# A nanobody against a DUF4276 family protein

Target, a DUF4276 family protein from Eubacteriales: MECFFVFVEGPDDERFITSVLGNDKIKVIKYAREKKEYINRYIKSIKSIPNYDYIVICDIDLKSLVEKKNAILAQFPDCEVEKIIVSIAEIESWYIAGVDEITSKAMKIKYVYYTDYITKEKFNQMIPSKIDRINIMIEILKKYNLNEAILRNKSLKYFWEYISHIEEMTVL

Starting nanobody, numbered sequentially along the chain: EVQLVESGGGLVQTGDSLRLSCAASGSFPFFFQQAWFRQAPGKQRELVARVRSDGKTDYADFAKVRFTISRDTAKQTVYLQMSSLRPEDTAVYYCAVRRIFVNYWGQGTQVTVSS

Backbone model:
């Protein structure tokens, strides 16, 4: 793997992916403010380059999984359906999944074990109201417990297993 | 940055056992693959054992019976239990890990087995 591209909707997704996956081989591209044709050409170019690969991360947006993947394919026709990773319910559910009991107490974040249903609105109710939301999200990532998170969130587990599968295609 | 520190090497006699340890330092030290390699004088570096992200292990033929790789996922530490050591096991043993398509290497620990 020479370069792995992660297409994400916005800054919260970018921050998460950069924190969890970041290194010189990972390139995160925000797509929400870009022309769809530009992103599609980028994907097409990546597909033609040896040892380049990509994924597209998106929220479920009150759709079924199939409906969301079809919506992404309509935006990016050259995207491969198996490269689409959906965060359920929203990226905030992946953030909160990494908040173990120690961090929950330290940061005064409400603790729930399964996070699959955590929306942006529920996330905002779980965090201290007097602290800037972005600063809380940054601090969560500094203390992030991935080993626990993949047990607490099914879409995050799928994402991590996807990355692990790519890692296993070549041996150390 | 990931930094790896091997420990547990030294001088031992034929038939002895050793346990090598590899501790990782740095922020967010989750690894997909972890391995031990060795390099004897005048030889190329060779795989000893590997553990994959799903826990499956791979062993070199010379290691299958006598050596065991294991890991502590909570501490992100990998171990090599070496038993029935022989003079031909004399080498520098290197810890290696893969995280997000990047390989990281330790500086190595010397194992010397006297007859």
């Amino acid at each position: 793997m020479e370069c792995f591209f992660v297409f994400v909707e916005g800054p919260d997704d970018e921050r998460f992916i950069t924190s969890v996956l970041g290194n010189d081989k990972i390139k995160v591209i925000k797509y929400a403010r870009e022309k769809k044709e530009y992103i599609n050409r980028y994907i097409k170019s990546i597909k033609s380059i040896p040892n380049y690969d990509y994924i597209v991360i998106c929220d479920i947006d009150l759709k079924s999984l199939v409906e969301k993947k079809n919506a992404i394919l309509a935006q990016f026709p050259d995207c491969e359906v198996e490269k689409i990773i959906v965060s359920i319910a929203e990226i905030e559910s992946w953030y909160i999944a990494g908040v173990d009991e120690i961090t929950s107490k330290a940061m005064k974040i409400k603790y729930v074990y399964y996070t699959d249903y955590i929306t942006k609105e529920k996330f905002n109710q779980m965090i201290p109201s007097k602290i800037d939301r972005i600063n809380i999200m940054i601090e969560i990532l500094k203390k992030y417990n991935l080993n626990e998170a993949i047990l607490r969130n099914k879409s995050l587990k799928y994402f991590w297993e996807y990355i692990s599968h790519i890692e296993e295609m070549t041996v150390l | 940055e990931v930094q790896l520190v091997e420990s547990g090497g030294g001088l031992v006699q034929t038939g002895d056992s050793l346990r090598l340890s590899c501790a990782a330092s740095g922020s967010f030290p989750f690894f997909f693959q972890q391995a031990w390699f060795r390099q004897a004088p005048g030889k190329q570096r060779e795989l000893v054992a590997r553990v994959r992200s799903d826990g499956k292990t791979d062993y070199a033929d010379f290691a299958k019976v006598r050596f065991t790789i294991s890991r502590d996922t909570a501490k992100q530490t990998v171990y090599l239990q070496m038993s029935s050591l022989r003079p031909e096991d004399t080498a520098v043993y290197y810890c290696a890990v893969r995280r997000i398509f990047v390989n990281y290497w330790g500086q190595g620990t010397q194992v010397t087995v006297s007859s």

All structures here are computed rather than measured, and each verdict on binding is a prediction from a modeled interface score.

## Loop contacts across the site

How does Arg52→Pro/Asn103→Leu compare with the starting nanobody?

Prediction: It is inferior by the score, so the start remains the incumbent, the best design so far and the parent of the next candidate. Pro52 gives up arginine's salt bridge to target Glu168, a plausible cost, while Leu103 still rests against target Leu172.

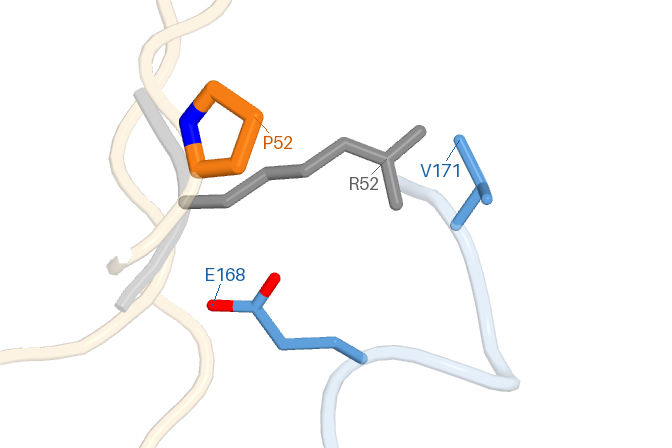
Arg52→Pro near target Glu168 and Val171, with the old side chain gray, the new orange and target residues blue. In every panel, a dashed line is a polar contact in that particular model; the text counts only contacts that most of the models share.

What does Ile100→Tyr do in CDR3?

Prediction: This candidate is far inferior by the score. Ile100 lies against target Leu21 and Ile26, and tyrosine may be too bulky for that hydrophobic spot, though the variant cannot be placed reliably.

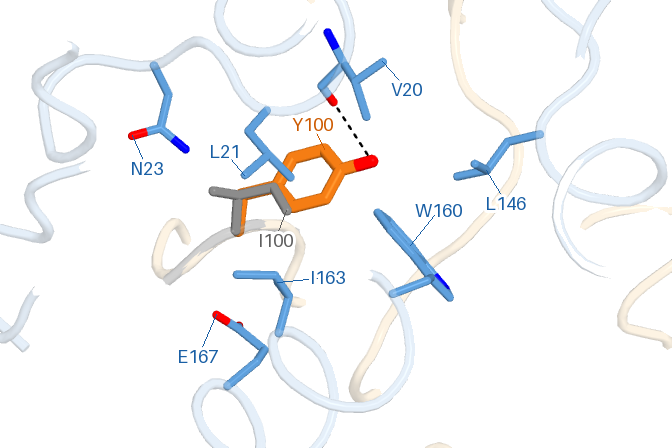
Ile100→Tyr beside target Leu21, Asn23, Ile163 and Glu167.

And Phe28→Tyr, in CDR1?

Prediction: By the score, it is far inferior too. Phe28 touches target Val20 and Tyr144. No dependable binding mode emerges with tyrosine, suggesting that the added hydroxyl is poorly tolerated.

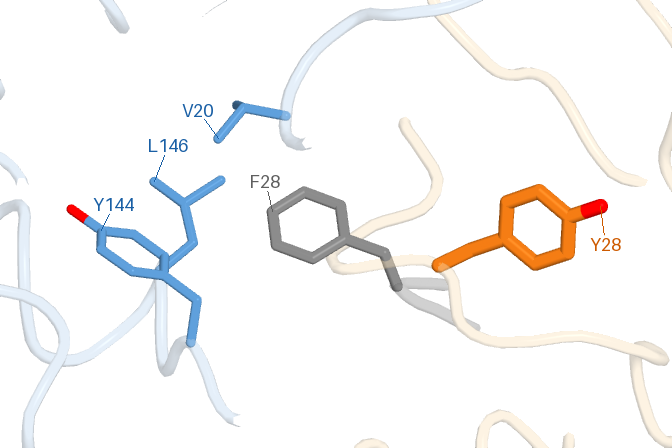
Phe28→Tyr with target Val20, Tyr144 and Leu146.

What follows from Gln34→Phe/Arg98→Phe?

Prediction: The pair is inferior by the score. In CDR3, Arg98 hydrogen-bonds to the backbone of target Glu167, Thr170 and Val171. A phenyl ring cannot do that, and Phe98 only leans on target Val171 as the nanobody docks differently. Binder position 34 has little contact either way.

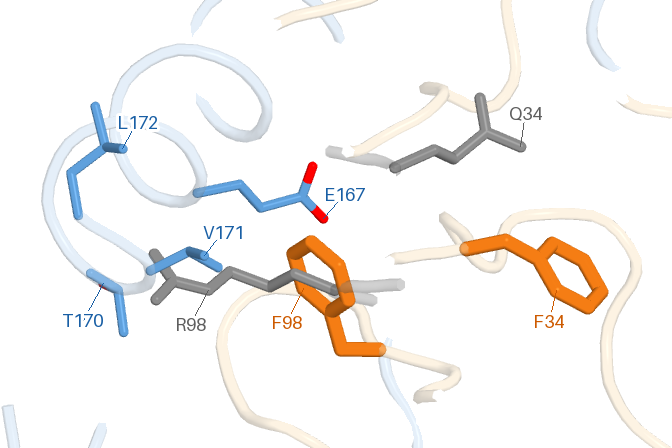
Gln34→Phe/Arg98→Phe near target Glu167, Thr170, Val171 and Leu172.

How does Phe101→Asn fare in CDR3?

Prediction: It scores as far inferior. Phe101 nestles among target Met1, Phe4, Ile26, Ile166 and Glu167. Small, polar asparagine probably cannot fill this largely hydrophobic site, and the variant's placement is uncertain.

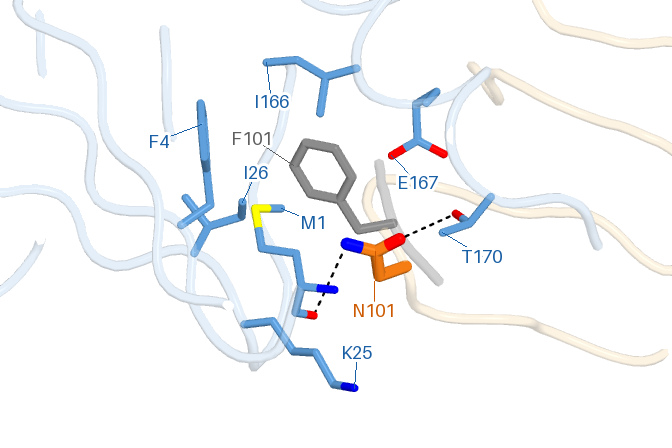
Phe101→Asn among target Met1, Phe4, Ile26 and Ile166.

## The CDR1 and CDR2 side

What happens with Phe28→Arg/Ser53→Glu?

Prediction: The result is inferior by the score. Arg28 meets target Lys142 in place of Val20 and Tyr144. In CDR2, Glu53 replaces serine's hydrogen bonds to target Glu168 with a nearby like charge. Either substitution could be responsible.

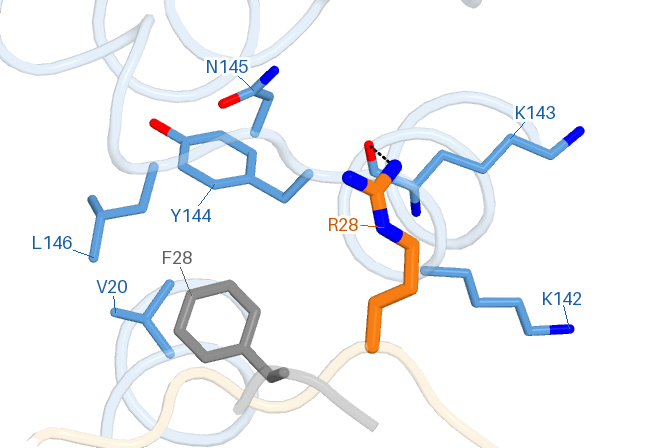
Phe28→Arg beside target Val20, Lys142 and Tyr144.

Where does Arg50→Phe/Arg52→Ser rank?

Prediction: It is far inferior to the incumbent by the score. Arg50 touches target Val171 and hydrogen-bonds to the Leu172 backbone, while Arg52 pairs with target Glu168. The variant has no trustworthy pose, perhaps because CDR2 loses positive charge facing an acidic region.

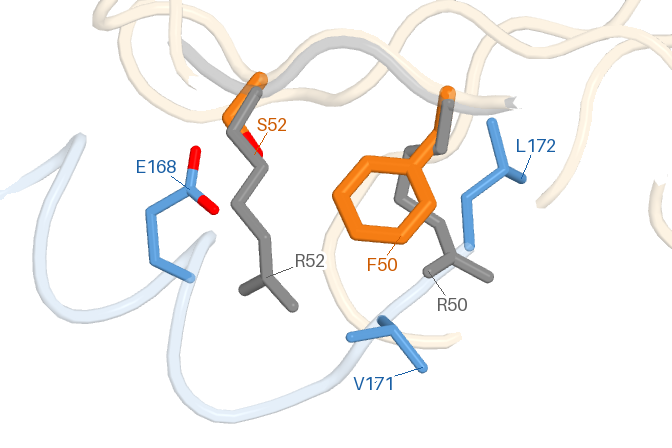
Arg50→Phe/Arg52→Ser laid onto the earlier pose, with target Glu168, Val171 and Leu172.

What about Phe28→Gly?

Prediction: Glycine is inferior by the score. Removing the ring ends this position's packing against target Val20 and Tyr144, and may loosen CDR1. The penalty is milder than tyrosine's, so a gap may cost less than a mismatch.

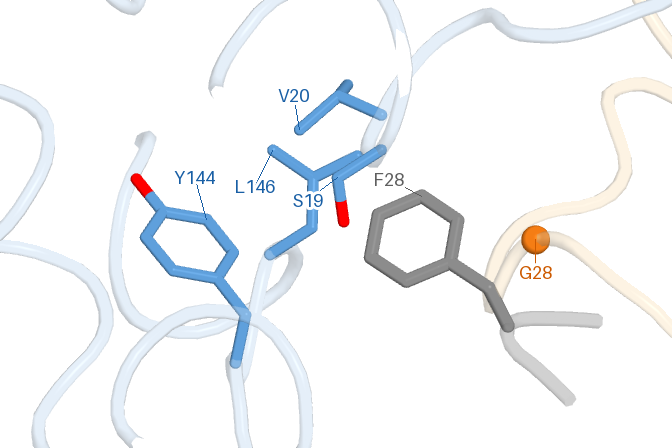
Phe28→Gly near target Ser19, Val20, Tyr144 and Leu146.

How does Phe30→Tyr/Asp54→Glu compare?

Prediction: It is superior by the score and becomes the incumbent. Phe30 lay against target Leu146, Asn147 and Trp160. Tyr30 loses the tryptophan contact but adds hydrogen bonds to the backbone of target Tyr144 and Leu146, while binder Phe28 now reaches target Trp160. Glu54 makes no lasting contact, so a well-partnered hydroxyl is a plausible explanation, but neither substitution is tested alone.

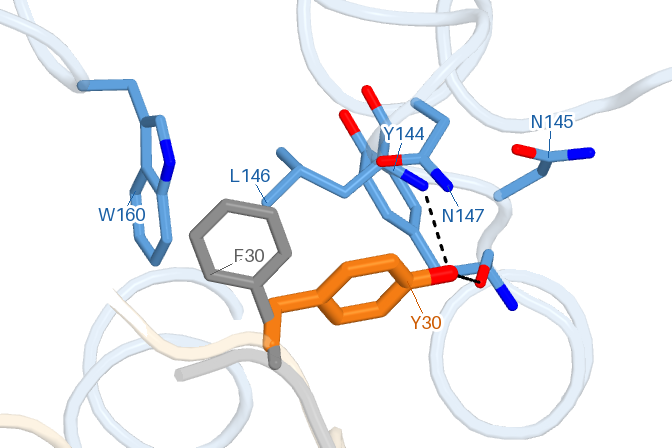
Phe30→Tyr with target Tyr144, Leu146, Asn147 and Trp160.

## The hydrophobic patch and the target's tail

What does Ser53→Glu/Ile100→Phe do to this incumbent?

Prediction: The candidate is far inferior by the score. Phe100 leaves target Leu21 and reaches Phe4 and Ile163, while Glu53 loses serine's bonds to target Glu168. Binder Tyr30 also loses its bond to target Tyr144, suggesting that the larger side chains disturb the fit elsewhere.

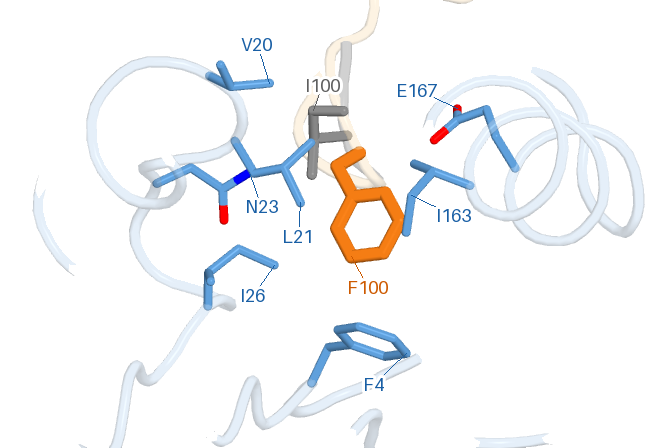
Ile100→Phe among target Phe4, Leu21, Ile26 and Ile163.

And Gln33→Leu/Glu54→Tyr?

Prediction: By the score, this pair is far inferior. In CDR1, Gln33 hydrogen-bonds to the backbone of target Glu167, Thr170 and Leu172, which leucine's side chain cannot do. Without a credible model of the complex, Tyr54's share is unclear.

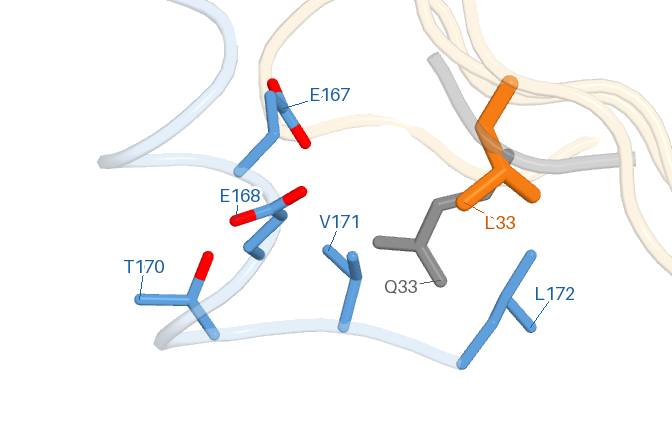
Gln33→Leu beside target Glu167, Thr170 and Leu172.

What comes of Ile100→Leu?

Prediction: Leucine is superior by the score and joins Tyr30 and Glu54 in the incumbent. It keeps isoleucine's contacts with target Leu21 and Ile26, adds Ile163, and regains a backbone hydrogen bond to target Glu167. Branching farther from the backbone seems to improve the fit without aromatic bulk.

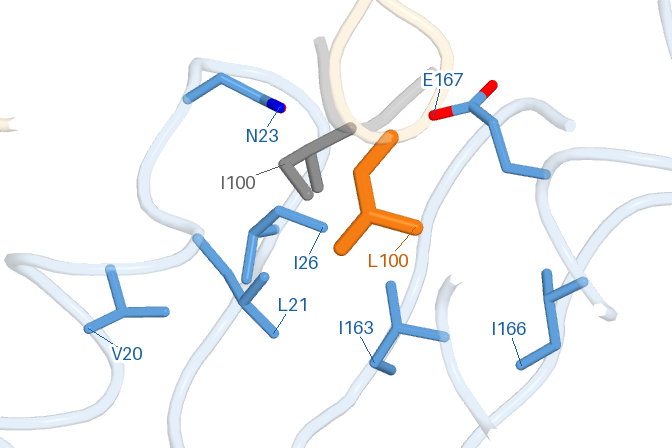
Ile100→Leu among target Leu21, Ile26, Ile163 and Glu167.

How does Glu54→Tyr/Leu100→Tyr fare?

Prediction: It scores as far inferior. Glu54, which now engages target His165 and Glu168, gives way to a tyrosine facing target Glu161 and Ser164. Tyr100 adds contact with target Phe4 but loses the backbone bond to Glu167. The effects are entangled, though every candidate with a ring at binder position 100 has done badly.

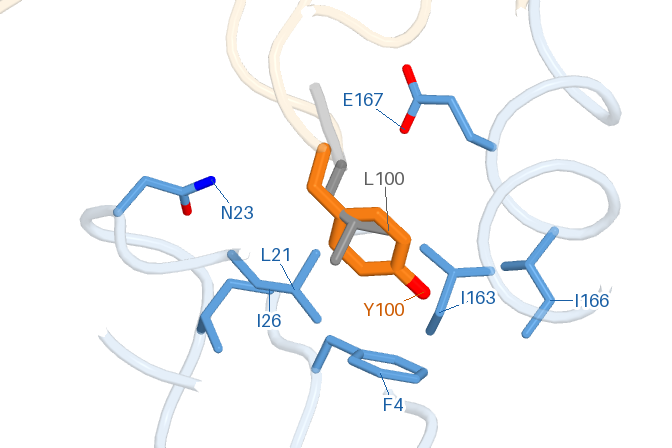
Leu100→Tyr near target Phe4, Leu21, Ile26 and Ile163.

What is the effect of Arg98→Ala?

Prediction: Alanine is far inferior by the score. Arginine's salt bridge to target Glu167 and hydrogen bond to Thr170 vanish, the nanobody shifts, and binder Gln33 loses its bonds to the backbone of those residues. Arg98 thus appears to steady a wider polar network.

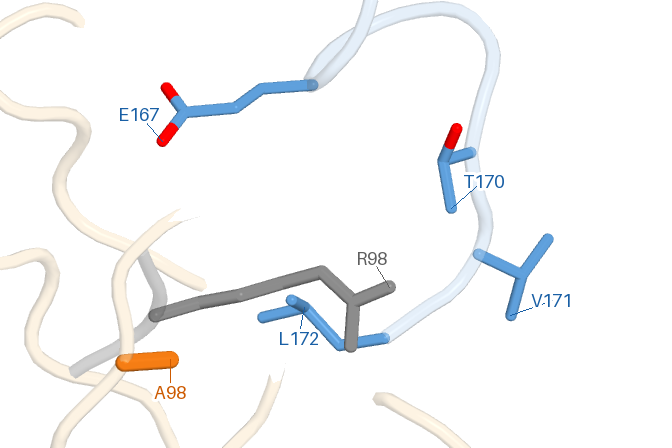
Arg98→Ala with target Glu167, Thr170, Val171 and Leu172.

## Around target Tyr144 and Leu172

Where does Phe28→His rank?

Prediction: It is far inferior by the score. The incumbent's Phe28 sits against target Val20, Tyr144, Leu146 and Trp160. Of these, histidine keeps only Tyr144, and its new hydrogen bonds to target Ser19 and the Leu141 backbone apparently do not repay the lost hydrophobic packing.

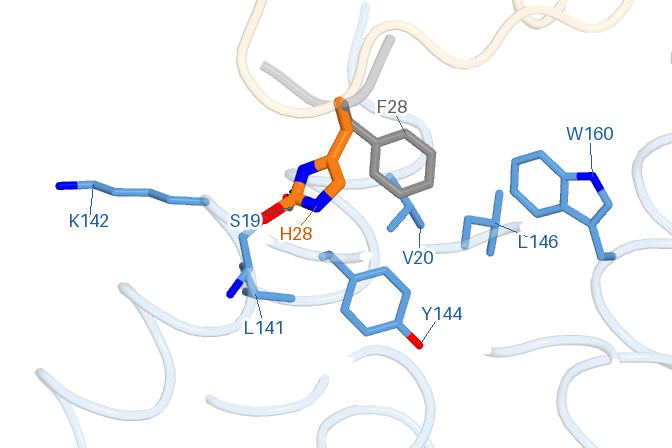
Phe28→His beside target Ser19, Leu141, Tyr144 and Trp160.

What happens with Phe28→Tyr/Tyr104→Gly?

Prediction: The combination is far inferior by the score, and its binding mode is unresolved. Tyr104, in CDR3, only grazes target Gly22 and Asn23. Tyr28 already fared badly alone, which makes disruption of phenylalanine's hydrophobic site the likelier cause.

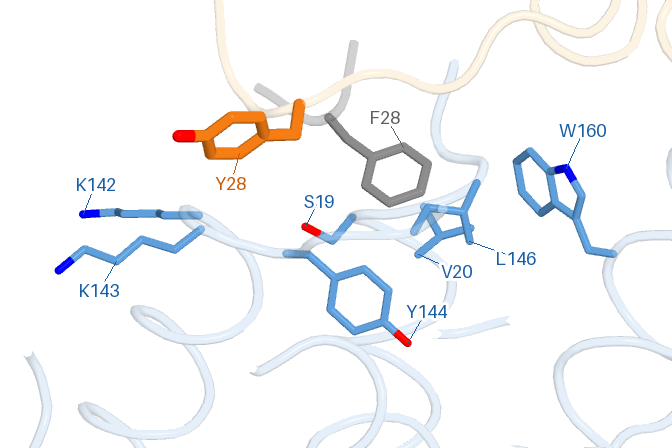
Phe28→Tyr laid onto the earlier pose, with target Val20, Tyr144, Leu146 and Trp160.

What about Phe28→Arg on its own?

Prediction: By the score, arginine is far inferior. It abandons phenylalanine's partners to touch target Ser19 and hydrogen-bond to the backbone of target Thr18 and Gly22. A charged group probably has little to gain in the hydrophobic site.

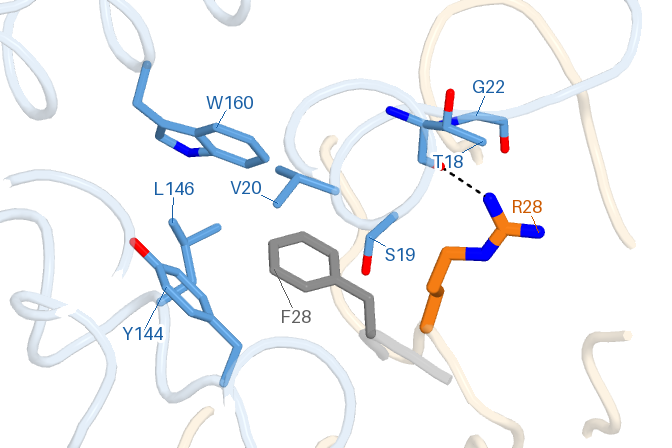
Phe28→Arg near target Thr18, Ser19, Gly22 and Tyr144.

How does Arg50→Tyr compare?

Prediction: This candidate is far inferior by the score. Tyrosine may be unable to reproduce arginine's hold on target Val171 and the Leu172 backbone, but the model is too uncertain to show it.

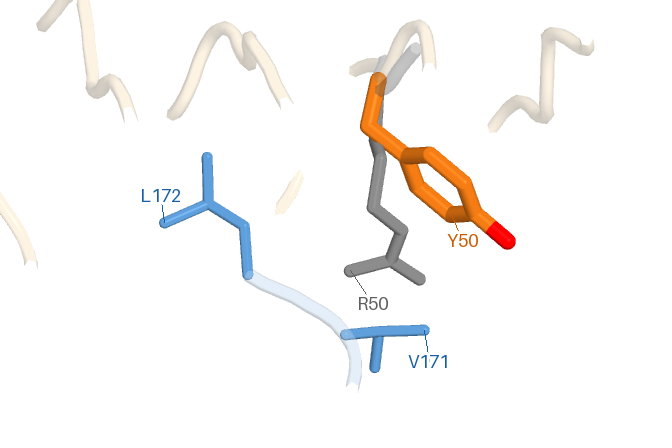
Arg50→Tyr laid onto the earlier pose, with target Val171 and Leu172.

## The whole interface

The best design carries Phe30→Tyr/Asp54→Glu/Ile100→Leu. It is far superior to the start by the score, and its interface is predicted with confidence.

Final sequence: EVQLVESGGGLVQTGDSLRLSCAASGSFPYFFQQAWFRQAPGKQRELVARVRSEGKTDYADFAKVRFTISRDTAKQTVYLQMSSLRPEDTAVYYCAVRRLFVNYWGQGTQVTVSS

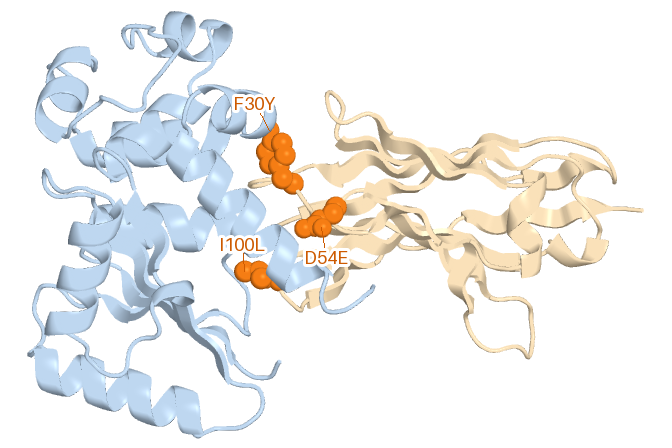
The final complex, with the target pale blue, the binder pale orange and the substituted side chains as orange spheres.

The predictions favor closely fitting hydrophobic side chains on the binder: Phe28 against target Val20, Tyr144, Leu146 and Trp160; Leu100 against target Leu21, Ile26 and Ile163; and Phe101 against target Met1, Phe4, Ile26 and Ile166. They also favor binder Tyr30, bonded to the target backbone, together with Glu54.

Along the target's acidic helix end and tail, they favor keeping the binder's hydrogen-bonding Gln33 and Ser53 and its positive Arg50, Arg52 and Arg98, although of these only Arg50 and Arg98 are tested singly.

They disfavor polar side chains or glycine at binder position 28, aromatic rings at 100, a small polar residue at 101, and removal of the arginines facing the target's tail.